The starting design is a nanobody that lies against its target, a muconolactone delta-isomerase from Bacteroidota, mainly through its CDR3 loop. None of these binders has been made or tested, so structures and binding outcomes alike are predictions.

Target sequence: MKIKHLQFSILFVILLFSNTIFSQSNSNKMEQSGTPKAENRIQAILTLDMENIPSNFQEIIKHEQEVVAKWKAEGILESLFLRQTKNGAVLIFKGVDEEKVKELMVTLPLYKLKKSVEYFSLIKQF

Starting nanobody: QVQLQESGGGLVQAGESLRLSCAASGGTSSLYAMGWFRQAPGKEREFVASITWDGGSSYAMDFVKGRFTISRDNSKNTLYLQMNSLKPEDTAVYYCAAGRPYLGMLIVSKIEYWGQGTQVTVSS

Numbering runs sequentially along each chain, without an antibody scheme. In CDR3, L103 nestles among target L48, M50, G88 and L110. Binder Y102 rests on target I61 and L82, M105 on I53 and F57, and I107 on F57 and I61. The backbones of binder L106 and V108 hydrogen-bond to target Q58, while S109 bonds to Q65. From CDR2, S57 meets target K86 and Y59 meets I53, and framework residues F47 and M61 lean on target Q58 and S55. Every swap below is in the binder, and this design begins as the current lead.

Problem: Is the L103->I/S109->K mutant predicted to bind more weakly than the current lead, or more strongly?

Solution: Much more weakly, the prediction says. The mutant finds no reliable placement. Isoleucine branches closer to the backbone and may fit the hydrophobic site of L103 poorly, while lysine removes the small hydroxyl group that bonds to target Q65. Either could be responsible.

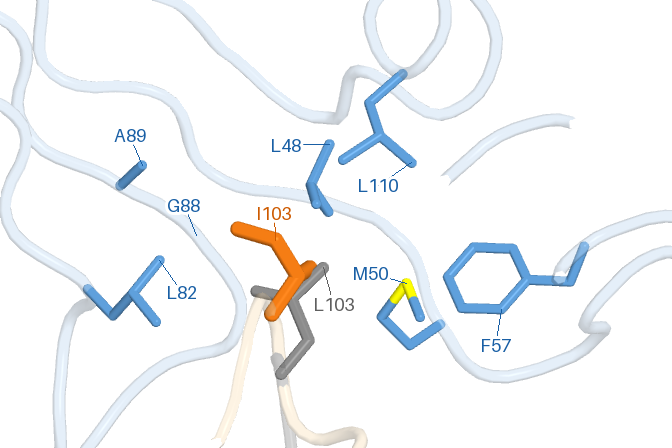
The L103->I swap near target L48, M50, G88 and L110, with the old side chain gray, the new one orange and target residues blue. Throughout, dashed lines are the polar contacts of just the one model drawn; a bond that most other predictions lack is treated as absent in the text.

Problem: After Y102->W/S109->Y, how well is this binder expected to bind?

Solution: Probably far less well than before, with no dependable docked structure. Both CDR3 side chains grow, which might crowd target I61 and L82 at one spot and Q65 at the other.

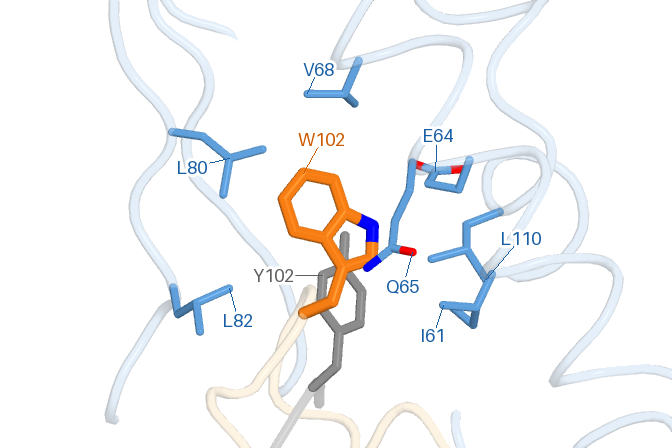
The Y102->W swap near target I61, E64, Q65 and L82.

Problem: Would Y102->F/S109->V be a step backward?

Solution: Yes, predicted binding worsens sharply, and the binder's position becomes uncertain. Phenylalanine keeps the ring that rests on target I61 and L82, but valine has no hydroxyl to offer Q65. That makes position 109 the likelier culprit.

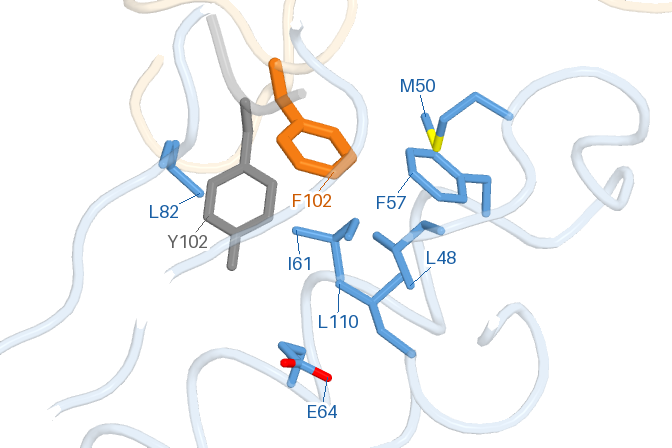
The Y102->F swap, overlaid on the earlier pose, near target I61, E64 and L82.

Problem: Does P101->V/S109->Y favour predicted binding or disfavour it?

Solution: It strongly disfavours it in the model, again leaving no trustworthy arrangement. P101 only grazes target L82, though its rigidity may shape CDR3. Every mutant so far replaces S109, which suggests that serine matters, although it never changes alone.

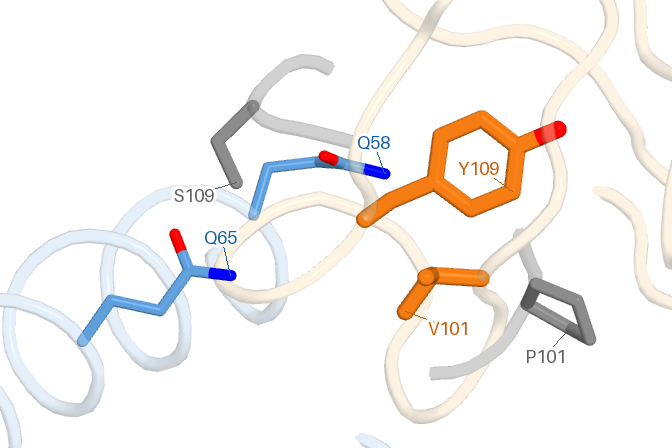
The P101->V/S109->Y swaps, overlaid on the earlier pose, with target Q58 and Q65.

Problem: Would I107->V/K110->N weaken modelled binding or strengthen it?

Solution: Strengthen it, most likely. The shorter valine keeps target I61 and trades F57 for Q58. Further along the loop, K110 only brushes target Q65, whereas N110 hydrogen-bonds to it. Pairing one amide with another is a plausible source of the gain, though the swaps are not separated. This mutant becomes the current lead.

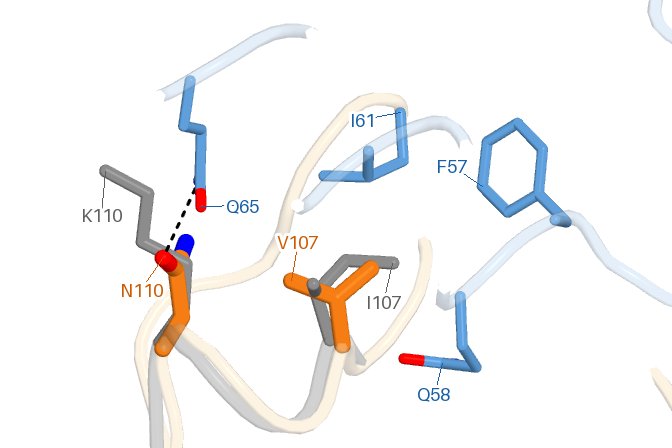
The I107->V/K110->N swaps beside target F57, Q58, I61 and Q65.

Problem: After D54->F/G104->D, how well is this binder predicted to bind?

Solution: Probably much less well. Both original residues sit at the fringe of target K86. In CDR2, F54 makes no lasting contact, and in CDR3, D104 just reaches target Q84 and N87. Binder S57 loses K86, while Y102 picks up target E64. Removing a negative charge near the lysine may hurt, as may putting a side chain where glycine lets the loop turn.

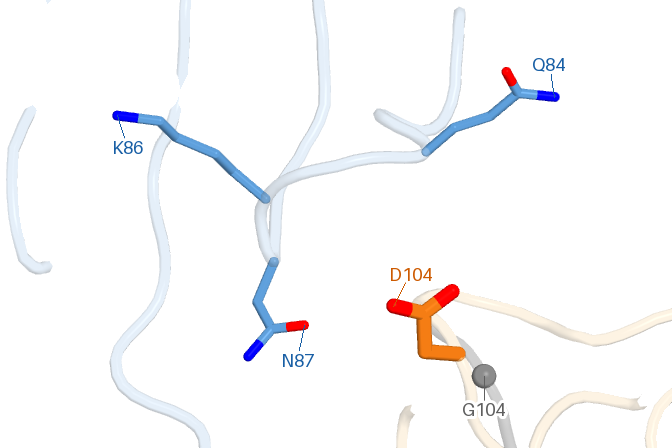
The G104->D swap near target Q84, K86 and N87.

Problem: Would Y102->F/V108->R set this binder back?

Solution: No, the prediction is more like standing still, so the current lead stays. F102 keeps target I61 and L82 and adds L110, while binder L103 gains target K86. R108 retains the bond to target Q58, which uses the backbone and so can survive a very different side chain. The tyrosine hydroxyl seems dispensable here.

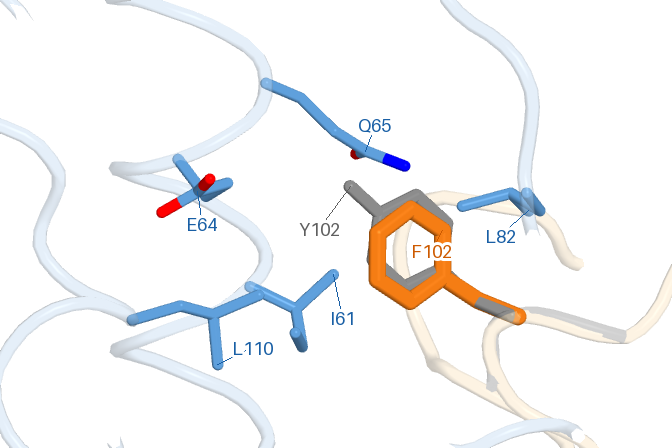
The Y102->F swap among target I61, L82 and L110.

Problem: Does Y102->F/L103->F help computed binding or hinder it?

Solution: It is predicted to hinder it greatly. F103 keeps target L48 and L110 but exchanges M50 and G88 for L46, E64, L80 and A89. F102 leaves target L82 and lies along I61, E64, Q65 and V68. Since F102 is tolerated in the previous mutant, the larger ring at 103 probably forces the rearrangement.

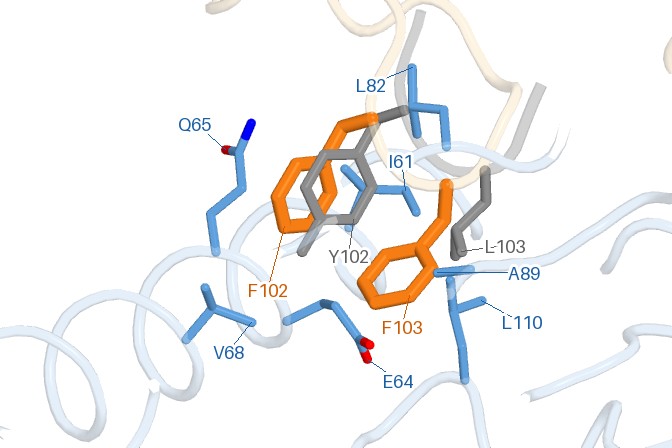
The Y102->F/L103->F swaps, with the old binder overlaid on the new pose, near target I61, E64, A89 and L110.

Problem: Is the T52->S/G104->P mutant expected to bind more weakly or more strongly?

Solution: Far more weakly, by prediction, and no convincing complex emerges. Both original residues lightly touch target K86. Serine is a modest change in CDR2, whereas proline locks a backbone angle that glycine leaves free and may distort CDR3.

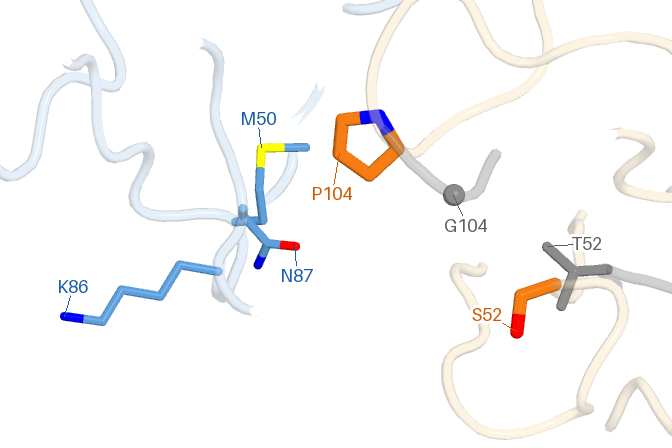
The T52->S/G104->P swaps near target M50, K86 and N87.

Problem: After G104->Q/S109->L, how does this binder fare?

Solution: Probably far worse, without a settled position on the target. Glutamine adds bulk beside target K86, and leucine cannot reproduce the serine's bond to Q65. Both positions seem to prefer their small residues.

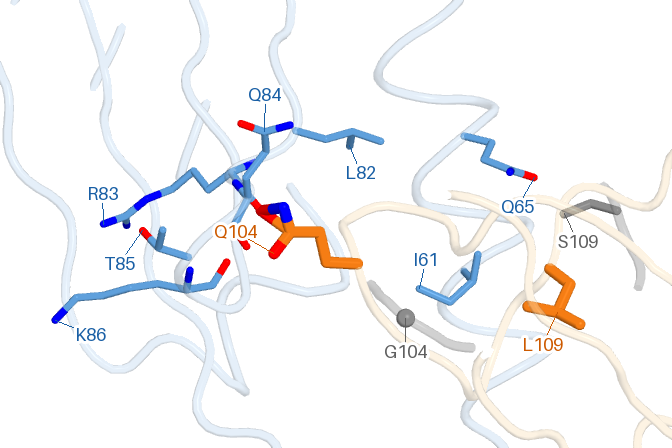
The G104->Q/S109->L swaps near target Q65, Q84 and K86.

Problem: Would Y102->F/L106->V be a step backward?

Solution: Yes, a large one in predicted binding. V106 keeps the backbone bond to target Q58, but the binder shifts. L103 loses target L48 and M50, F102 moves from L82 toward E64 and Q65, and S57 loses K86. Framework M61 gains target I53. Valine's branching may reshape the loop enough to unseat L103.

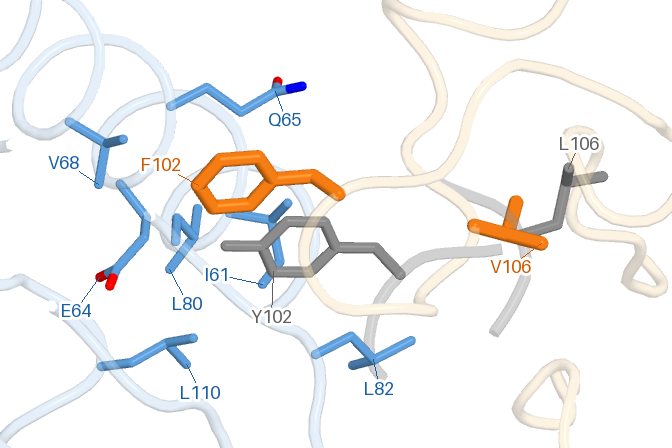
The Y102->F/L106->V swaps near target I61, E64, Q65 and L82.

Problem: Does Y32->Q/G99->A favour modelled binding or disfavour it?

Solution: It heavily disfavours it, by prediction. Neither position, in CDR1 and CDR3 respectively, holds the target before or after. Binder S57 loses target K86 and V107 loses Q58, while Y102 gains L110. These small shifts hardly explain the drop, so the original residues may support the loops from within.

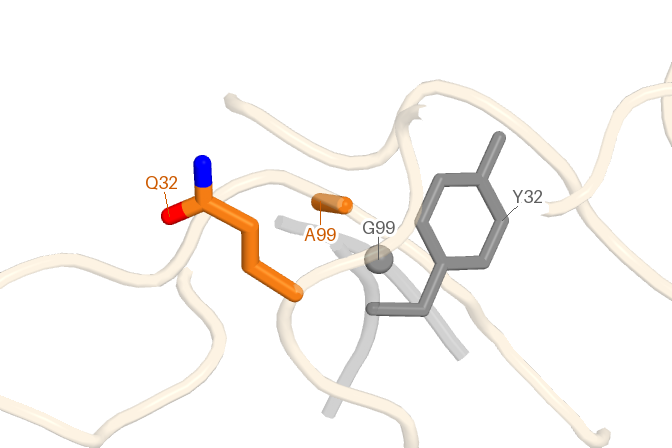
The Y32->Q/G99->A swaps, with no target residue close enough to draw.

Problem: Would T52->D/V108->E make predicted binding weaker or stronger?

Solution: Stronger, most likely. Where T52 merely skims target K86, D52 forms a salt bridge with it, and neighbouring D54 now does too, although binder S57 loses its hold there. E108 preserves the backbone bond to target Q58. The acidic pair around the lysine is the likeliest explanation, but E108 may contribute. This mutant becomes the current lead.

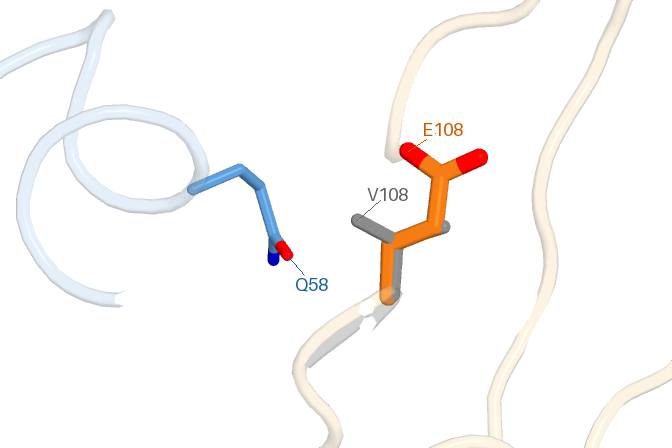
The V108->E swap beside target Q58.

Problem: After Y59->L/G104->A, how well is this binder expected to bind?

Solution: Probably much less well. L59 still meets target I53, and A104 presses on K86 more fully than glycine does, so the contacts do not explain the loss. Every replacement of G104 fares badly, always with a partner swap, which hints that the loop needs glycine's flexibility.

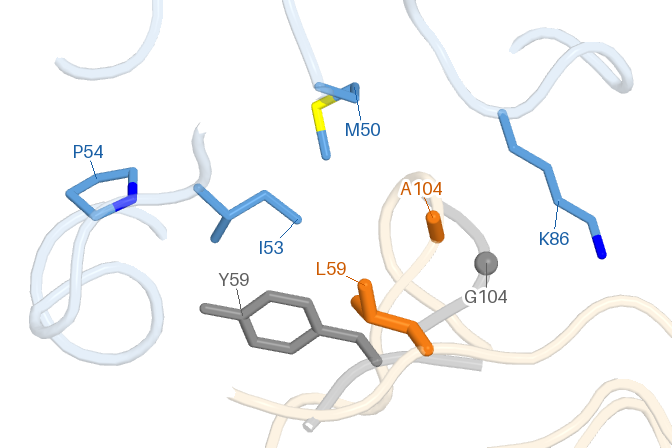
The Y59->L/G104->A swaps near target I53 and K86.

Problem: Would L103->G/V107->T set this binder back?

Solution: Yes, modelled binding falls steeply and no credible docking remains. Glycine removes the side chain lying among target L48, M50, K86 and G88, and threonine puts a hydroxyl against hydrophobic I61. Both presumably give up nonpolar contact.

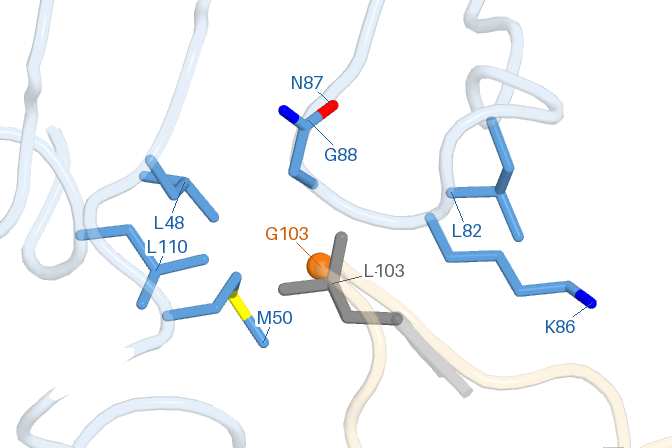
The L103->G swap near target L48, M50, K86 and G88.

Problem: Does S57->I/M105->L help predicted binding or hinder it?

Solution: It is expected to hinder it, though less severely. I57 loses the serine's faint touch on target K86, while L105 keeps target I53 and F57. Binder W53 gains target K86 and V107 gains F57, but Y59 slips off I53. That slip may matter, though the cause is unclear.

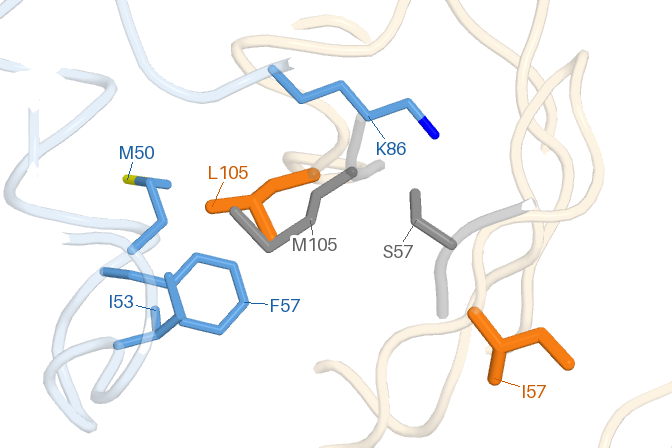
The S57->I/M105->L swaps near target I53, F57 and K86.

The best design overall carries T52->D/I107->V/V108->E/K110->N. Its interface is modelled with confidence, and its predicted binding is far better than that of the start.

Final nanobody: QVQLQESGGGLVQAGESLRLSCAASGGTSSLYAMGWFRQAPGKEREFVASIDWDGGSSYAMDFVKGRFTISRDNSKNTLYLQMNSLKPEDTAVYYCAAGRPYLGMLVESNIEYWGQGTQVTVSS

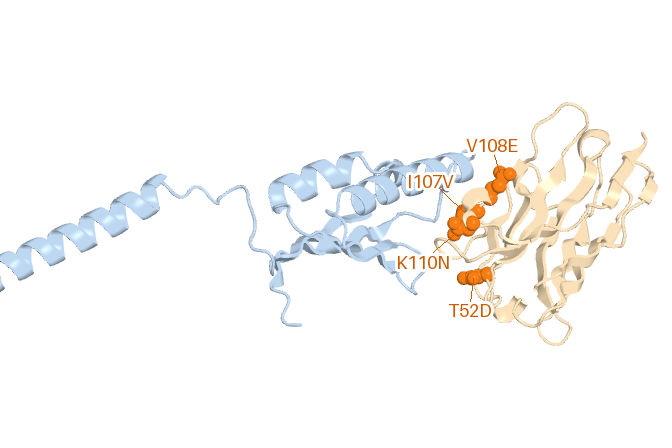
The final complex, with the target pale blue, the binder pale orange and the side chains that differ from the start as orange spheres.

For this target, the predictions favour a hydrophobic CDR3 flanked by polar contacts, though paired swaps leave each residue's share uncertain. Leucine at 103 suits the site around target L48, M50 and G88, and tyrosine or phenylalanine at 102 covers I61 and L82. Binder Y59, M105 and V107 supply nonpolar surface for target I53, F57 and I61. Target Q65 pairs with small polar residues, S109 and N110, and target K86 with aspartates at 52 and 54. Target Q58 takes backbone bonds from L106 and from position 108, which tolerates either charge. The predictions argue against replacing G104 or S109, changing the size or shape of L103, putting valine at 106, or assuming that Y32 and G99 are free to change because they lie away from the target.